The site on this Streptomyces RICIN domain-containing protein posed a mixed chemical problem. Its strands and loops presented aromatic rings next to aspartates, glutamines and small hydroxyl side chains, so a binder had to cover hydrophobic surface while leaving the neighboring polar groups with partners.

Target sequence: PAPPAPPASGTYRYRNGNNGKCITQVFGSSDFGDCSDGSARWTVQGRSDGSFKLVNQQSGQCLYSNGLGQAVFVGDCAQDIGRIWRTGANGSLRSDLGGGCLDLGMASGLVTKSCGGEASQRWTRQS

Starting nanobody (VHH) sequence: QLQLQESGPGLVKPSETLSLTCTVSGGSITFSNDLWGWIRQPPGKGLEWIGHIYDGGKRNYEPSLENRVTISVDTSKNQFSLKLSSVTAADTAVYYCARGNRKTGKEHRGQGTLVTVSS

Predicted complex (target, then binder):
């Protein structure tokens, strides 16, 4: 069955179920940081097929996967590759590039890993 | 207060290597929560991330640039550097060095230095 429709258009923070931190941007990289941080807000840019891009409110750049198992970056939104996300089970954010779920990196940064339902792959949307 | 200052040649010939140094004062280059990196702004365009060093020497580079970019650090001089090889006119930009805090996303940026790639 098809996944639910994309989240309503708007600007949100995405809080991790494991460590309580939010998706943030540092330069062209993603990280997890304080949810009150200026880079913690992401605008959902929905697509007709139910997928979406996540546009950083502060930089105007898009969250993108560089492939399963690789670091997640932030870059120009005009490109589609790696920038297309879907909401998956249990609040996961699944990349269309390789099918991985957004997860925490080992010491810093975000990565995509095989989707496994872990709390570190749960992202609670907040305004 | 932490200050970052870019230095290096303002004019680089095509096919040569662009080389810049960032001198850090008012604080030390450390890696516990900090990223140290380079951003640029080509004329009439937005800011473009080039790359950064974190975790005591790990590097992330913008994928489209990664085969031409080297970022290095010299903690004894409290400096870090950018080398961008095989430059073309498309590499003309104002180049900024910056420190980012990976927990908060807070950024400190230098004043910037224009580098023109021209014959």
């Amino acid at each position: 069955p098809a996944p639910p429709a994309p989240p309503a258009s708007g600007t949100y923070r995405y809080r991790n179920g494991n460590n309580g931190k939010c998706i943030t941007q540092v330069f062209g990289s993603s990280d997890f940081g304080d949810c009150s941080d200026g880079s913690a807000r992401w605008t959902v840019q929905g697509r007709s097929d139910g997928s979406f891009k996540l546009v950083n409110q502060q930089s105007g750049q898009c969250l993108y996967s560089n492939g399963l198992g690789q670091a997640v970056f932030v870059g120009d939104c005009a490109q589609d590759i790696g920038r297309i996300w879907r909401t998956g089970a249990n609040g996961s954010l699944r990349s269309d590039l390789g099918g991985g779920c957004l997860d925490l990196g080992m010491a810093s940064g975000l990565v995509t890993k095989s989707c496994g339902g872990e709390a570190s792959q749960r992202w609670t949307r907040q305004s | 207060q932490l200050q970052l200052q870019e230095s290096g040649p303002g004019l680089v010939k095509p096919s040569e290597t662009l080389s810049l140094t960032c001198t850090v004062s008012g604080g030390s280059i450390t890696f516990s929560n900090d990223l140290w990196g380079w951003i640029r702004q080509p004329p009439g365009k937005g800011l473009e991330w080039i790359g950064h060093i974190y975790d005591g020497g790990k590097r992330n580079y913008e994928p489209s640039l990664e085969n031409r970019v080297t970022i290095s650090v010299d903690t004894s001089k409290n400096q870090f550097s950018l080398k961008l090889s095989s430059v073309t006119a498309a590499d003309t930009a104002v180049y900024y060095c910056a420190r980012g805090n990976r927990k908060t996303g807070k950024e400190h940026r230098g004043q910037g230095t224009l580098v023109t790639v021209s014959s």

All structures, and all judgments of whether a substitution strengthened, weakened or maintained binding, came from computation rather than measurement. Numbering is sequential along each chain, not an antibody scheme, and residues belong to the binder unless marked as the target's.

In the starting design, L35, W49, H52, A98 and E107 surrounded target F27. W49 and N60 lay against target F73, and P63 against target Y64. From CDR3, R102 reached target D31 and S108, and the G105 backbone hydrogen-bonded to target D37. Each mutant was compared with the parent sequence, meaning the best design at that point.

## G37R, R102G, G105R

With G37R, R102G and G105R, predicted affinity was lower. G37 had sat at the edge of target F27, and G105 had bonded to target D37 through its backbone. The mutant could not be placed reliably on the target. Arginines may have crowded both glycine sites, while R102G removed the side chain that had met target D31 and S108.

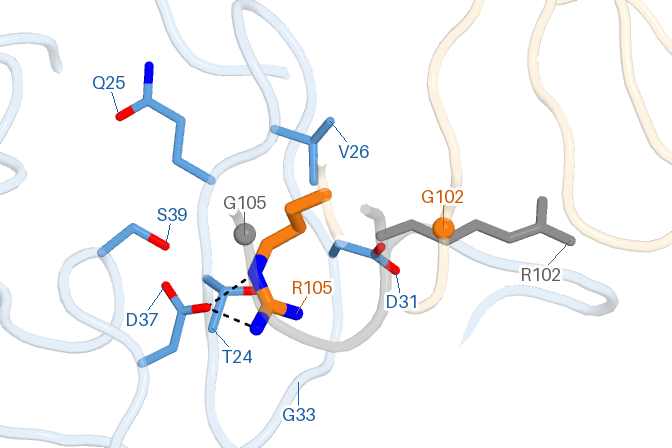
G105R and R102G near target Q25, D31 and D37, with old side chains in gray, new ones in orange and target residues in blue. Here and below, any dashes link polar atoms that lie close in one sampled model; the text goes by what most predictions agree on, which may be fewer bonds.

## N60Q, E107V

N60Q with E107V gave a far better predicted binder, which became the parent sequence. Position 60 still rested on target F73 and position 107 on target F27, while T104 gained a backbone hydrogen bond to target Q58. Valine plausibly suited a phenyl ring better than a carboxylate, which is costly to shield from water, and glutamine offered longer reach. Neither substitution was tested alone.

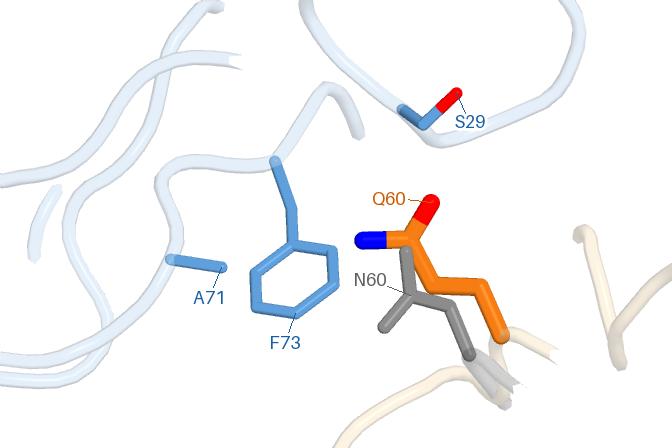
N60Q beside target S29, A71 and F73.

## S32D, N101K, K103G

The combination of S32D, N101K and K103G was computed to be unfavorable. Position 32 made no lasting contact in either form, and position 101 only grazed target V26 throughout. K103 had brushed target D37 and G38, whereas G103 formed a backbone-to-backbone hydrogen bond with target D34. Binder I39 lost its contact with target F27, suggesting a less snug fit around that ring.

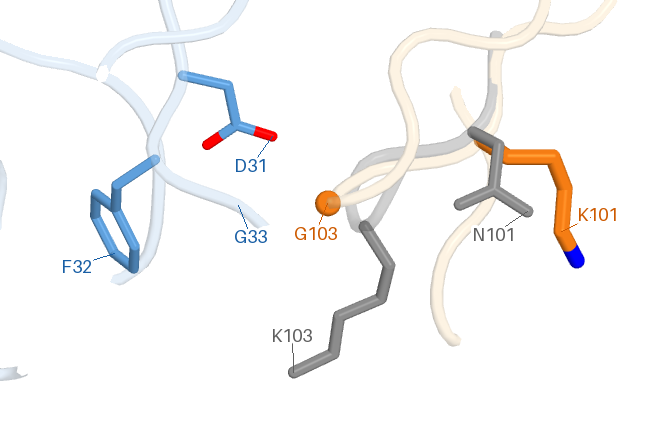
K103G and N101K near target D31, F32 and G33, with the old binder laid onto the new pose.

## D34N, N101K, K103G

Predicted affinity was higher with D34N, N101K and K103G, and all three entered the parent sequence. Position 34 stayed off the target and position 101 remained marginal. In place of lysine's glancing contacts, G103 made backbone hydrogen bonds to target T24 and D31. T104 and the G105 backbone bonded to target D37 and R102 settled against target S108, although T104 lost its bond to target Q58.

Glycine probably let CDR3 lie closer to the target's strands, but the preceding mutant showed that it was not sufficient. The two differed only in CDR1, where removing a negative charge may have suited this aspartate-bearing site better than adding one.

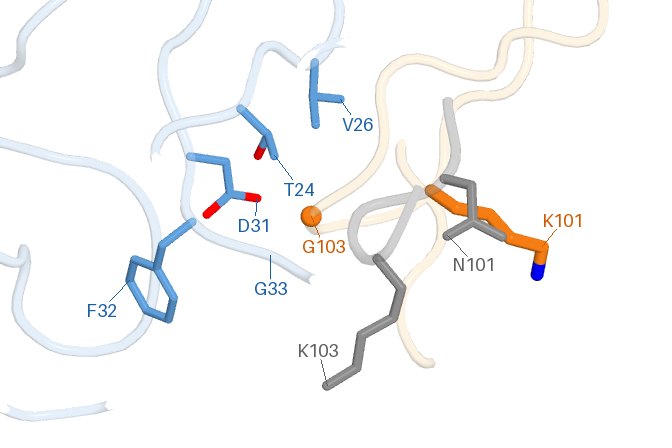
K103G and N101K near target T24, V26 and D31, with the old binder laid onto the new pose.

## R102I, G103L

R102I and G103L made a far poorer predicted binder. R102 had leaned on target S108 and G103 had bonded to target T24 and D31, but no dependable complex emerged for the mutant. Branched hydrophobic side chains may have kept the loop backbone from those polar partners.

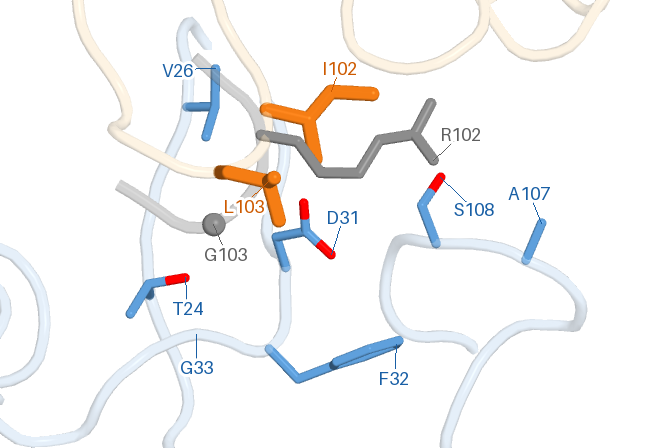
G103L and R102I near target T24, D31 and S108.

## R102L, G103W

Pairing R102L with G103W was computed to be strongly unfavorable. The same contacts with target S108, T24 and D31 were at stake, and the binding mode was again uncertain. An indole was probably hard to accommodate where glycine had brought the main chain close.

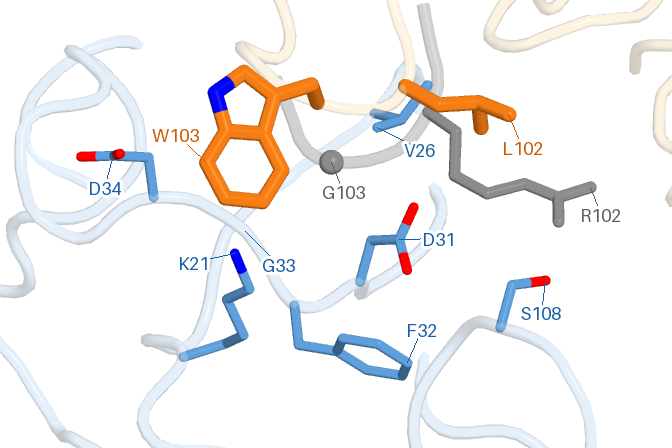
G103W and R102L near target D31, F32 and S108, with the mutant laid onto the parent's pose.

## R99F, G103Q, G105Q

Predicted affinity was much lower after R99F, G103Q and G105Q. R99 had only skimmed target F27, but both glycines had anchored the loop, with the G105 backbone bonding to the main chain of target Q25 and to target D37, S39 and Q58. No trustworthy pose remained. Although glutamine is polar, it may have lacked the room or backbone freedom to preserve this network.

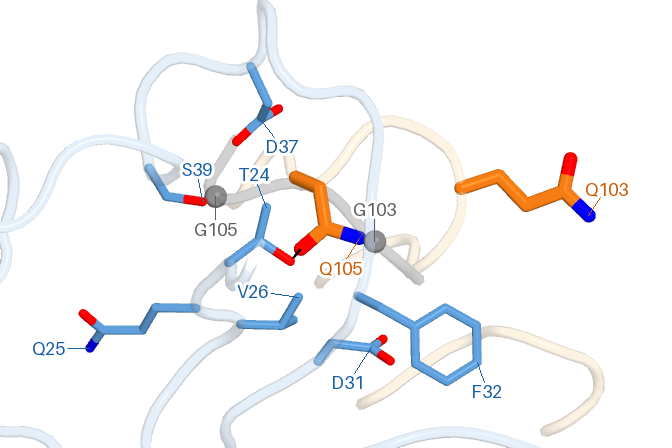
G105Q and G103Q near target T24, Q25, D31 and D37.

## G100Y, T104R

The G100Y, T104R mutant was a much poorer predicted binder. Y100 lay against target V26 and F27, where glycine had hardly reached, and R102 exchanged target S108 for a salt bridge with target D31. However, R104 lost threonine's hydrogen bond to target D37, and G103 lost its bonds to target T24 and D31. The added packing apparently did not repay the disturbance to the loop.

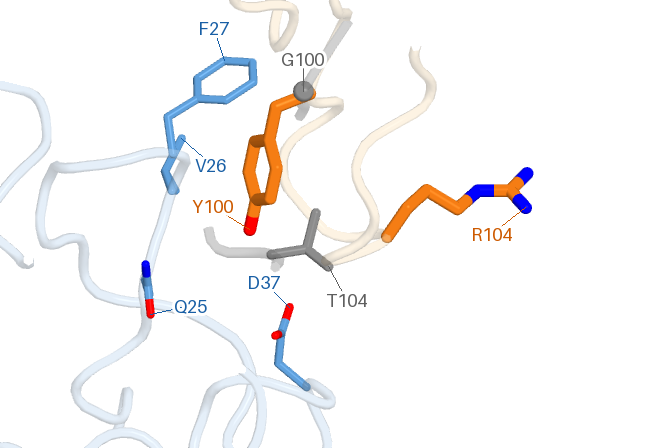
G100Y and T104R near target V26, F27 and D37.

## R102H, T104W

R102H and T104W left predicted affinity about the same and were not carried forward. H102 kept the contact with target S108 and added a hydrogen bond to target D31. W104 replaced threonine's bond to target D37 with packing against target D34 and D37, while G105 lost its bonds to target S39 and Q58. Gains and losses seemed to cancel, so position 104 could accept bulk in this setting.

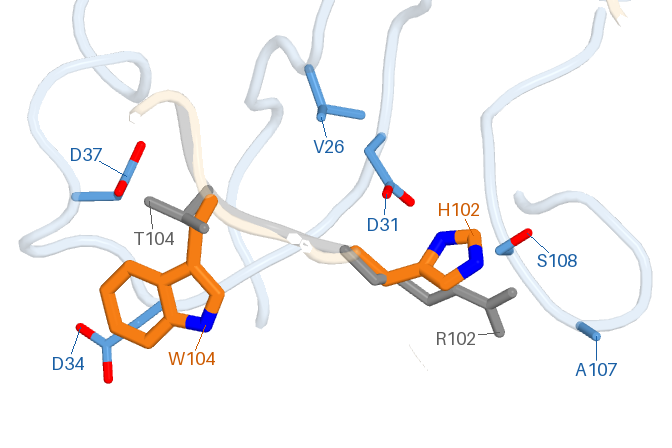
T104W and R102H near target D31, D34, D37 and S108.

## A98F, G103Y

Together, A98F and G103Y were computed to be highly unfavorable. The methyl group of A98 had touched target F27, and G103 had bonded to target T24 and D31. Aromatic rings may have overfilled either space, though the modelled complex was too uncertain to show this.

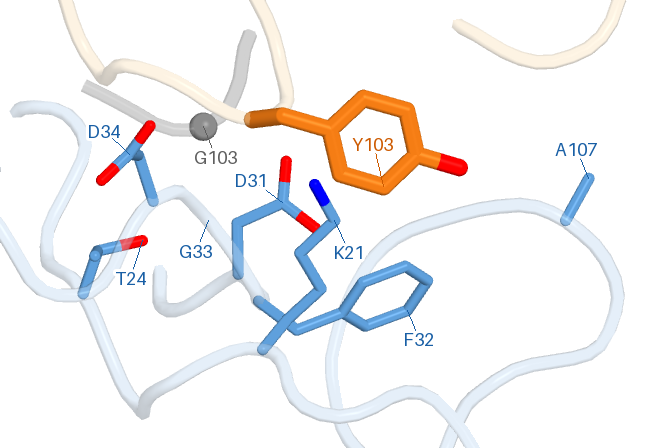
G103Y near target T24, D31 and F32.

## L35Y, G103K

For L35Y with G103K, predicted affinity was far lower. Y35 retained leucine's packing against target V26 and F27 and added a hydrogen bond to target D31, which also formed a salt bridge with R102. The restored K103 merely brushed target D37, without glycine's bonds to target T24 and D31. T104 and G105 lost their bonds to target D37, and G105 also lost target S39. New side-chain contacts again seemed a poor trade for the loop's hydrogen bonds.

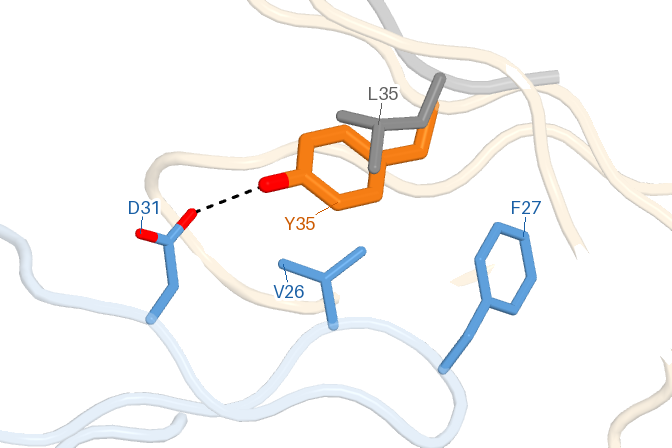
L35Y beside target V26, F27 and D31.

## A98Y, G103R, G105L

A98Y, G103R and G105L produced a far poorer predicted binder, with no credible placement on the target. All three enlarged small residues in direct contact: A98 at target F27, and the glycines along the polar patch around target D31 and D37. Crowding was a likely cause.

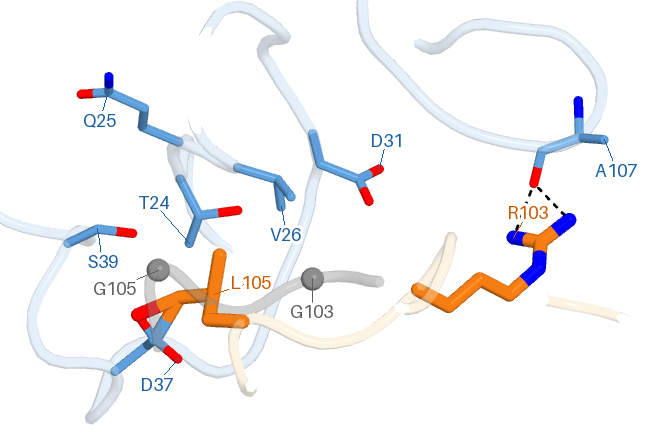
G105L and G103R near target Q25, D31, D37 and S39.

## G37F, G100W, R102Y

Introducing G37F, G100W and R102Y was computed to be very unfavorable. Both glycines had lain at the fringe of target F27, and R102 against target S108. The mutant's contacts could not be established. Light contact at a glycine need not mean spare room, and the new rings may have obstructed the space that received target F27.

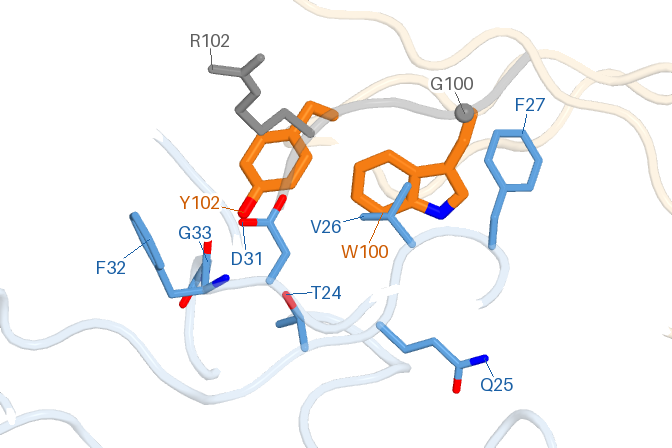
R102Y and G100W near target V26, F27 and D31, with the mutant laid onto the parent's pose.

## Q60T, R102H, G103W

Q60T, R102H and G103W sharply lowered predicted affinity, and no reliable complex was obtained. In the parent sequence, Q60 had touched target F73 and hydrogen-bonded to target S29, which the shorter threonine might not reach. Since R102H had been tolerated earlier, suspicion fell more on Q60T and on disruption of the G103 bonds to target T24 and D31.

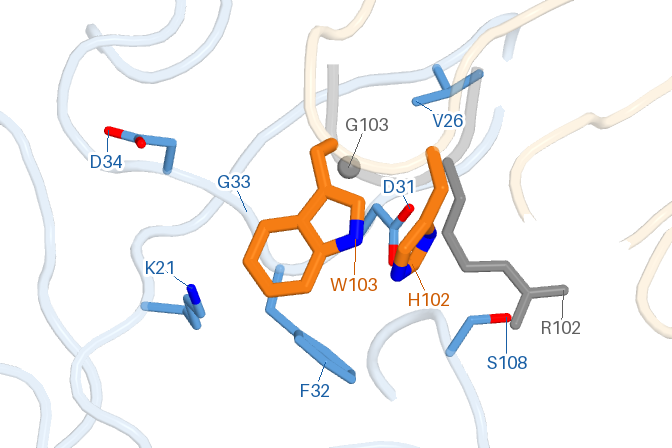
G103W and R102H near target D31, F32 and S108.

## L35Y, H52Q, T104L

The mutant carrying L35Y, H52Q and T104L was a much poorer predicted binder. L35 and H52 had both lined the space around target F27, and T104 had bonded to target D37. Reshaping that lining while removing the threonine hydroxyl may have weakened both regions, but no clear pose was available to support this.

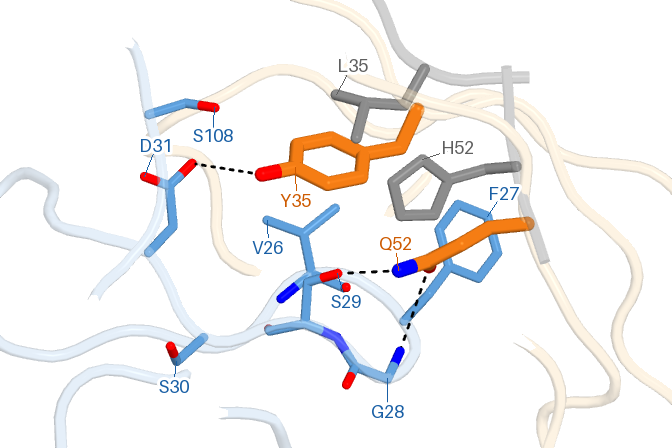
L35Y and H52Q near target V26, F27 and D31.

## R59T, R102K

R59T with R102K was computed to be favorable, and both joined the parent sequence. Position 59 had no persistent target contact before or after. K102 only grazed target V26 and D31, whereas arginine had rested on target S108. These contacts did not explain the gain.

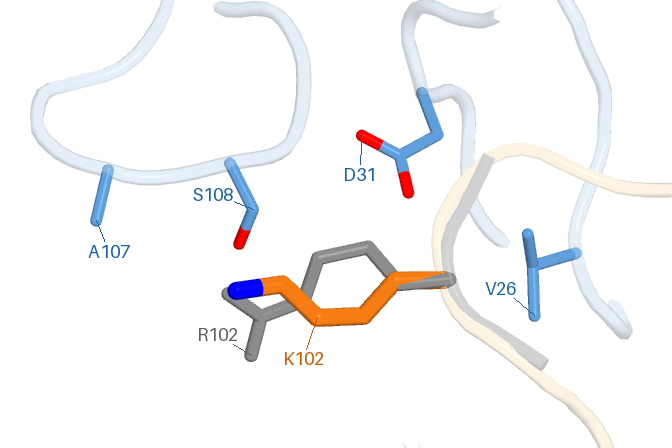
R102K near target V26, D31 and S108.

## A98V, R99W, G103K

With A98V, R99W and G103K, predicted affinity was far lower. A98 had pressed against target F27, R99 had scarcely reached it, and G103 had bonded to target T24 and D31. The mutant found no convincing binding mode, perhaps because bulk near the ring compounded the loss of the flexible glycine.

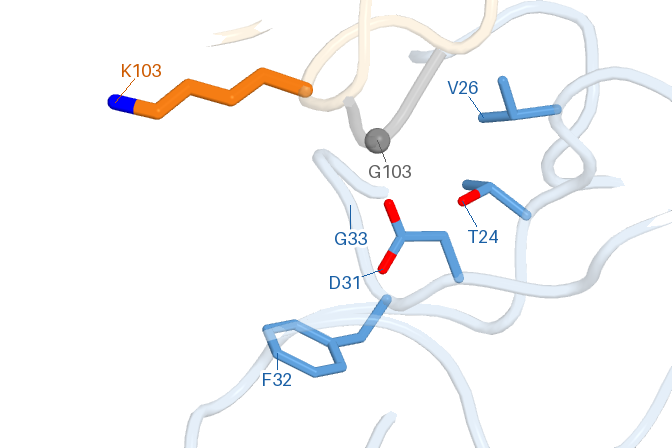
G103K near target T24, V26 and D31.

## The resulting design

The best design overall carried D34N, R59T, N60Q, N101K, R102K, K103G and E107V. It was a far better predicted binder than the starting nanobody, and its interface was modelled with confidence.

Final sequence: QLQLQESGPGLVKPSETLSLTCTVSGGSITFSNNLWGWIRQPPGKGLEWIGHIYDGGKTQYEPSLENRVTISVDTSKNQFSLKLSSVTAADTAVYYCARGKKGTGKVHRGQGTLVTVSS

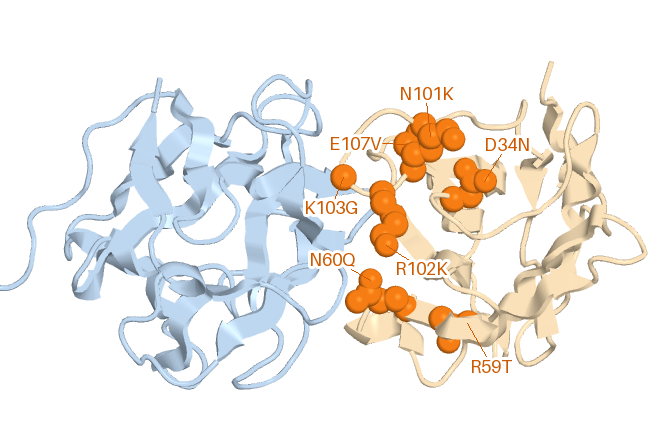
The whole final complex, with the target in pale blue, the binder in pale orange and side chains that differ from the start as orange spheres.

The predictions favored enclosing target F27 with L35, W49, H52, a small A98 and a nonpolar V107. Beside this pocket, W49, Q60 and P63 covered target F73, and P63 also met target Y64 and N66. Hydrogen bonds ran from Q60 to target S29, from E62 to target Y64 and from the L47 backbone to target Q61.

On the polar patch, the predictions favored a close-lying CDR3 backbone, with G103 bonding to target T24 and D31, T104 to target D37, and G105 to target Q25, D37, S39 and Q58. Position 102 accepted arginine, lysine or histidine, and position 104 tolerated tryptophan alongside H102. The changes to avoid were replacing G103 or G105 and adding bulk at G37, A98 or G100. Although these were tested only in combinations, every mutant containing one was a poorer predicted binder.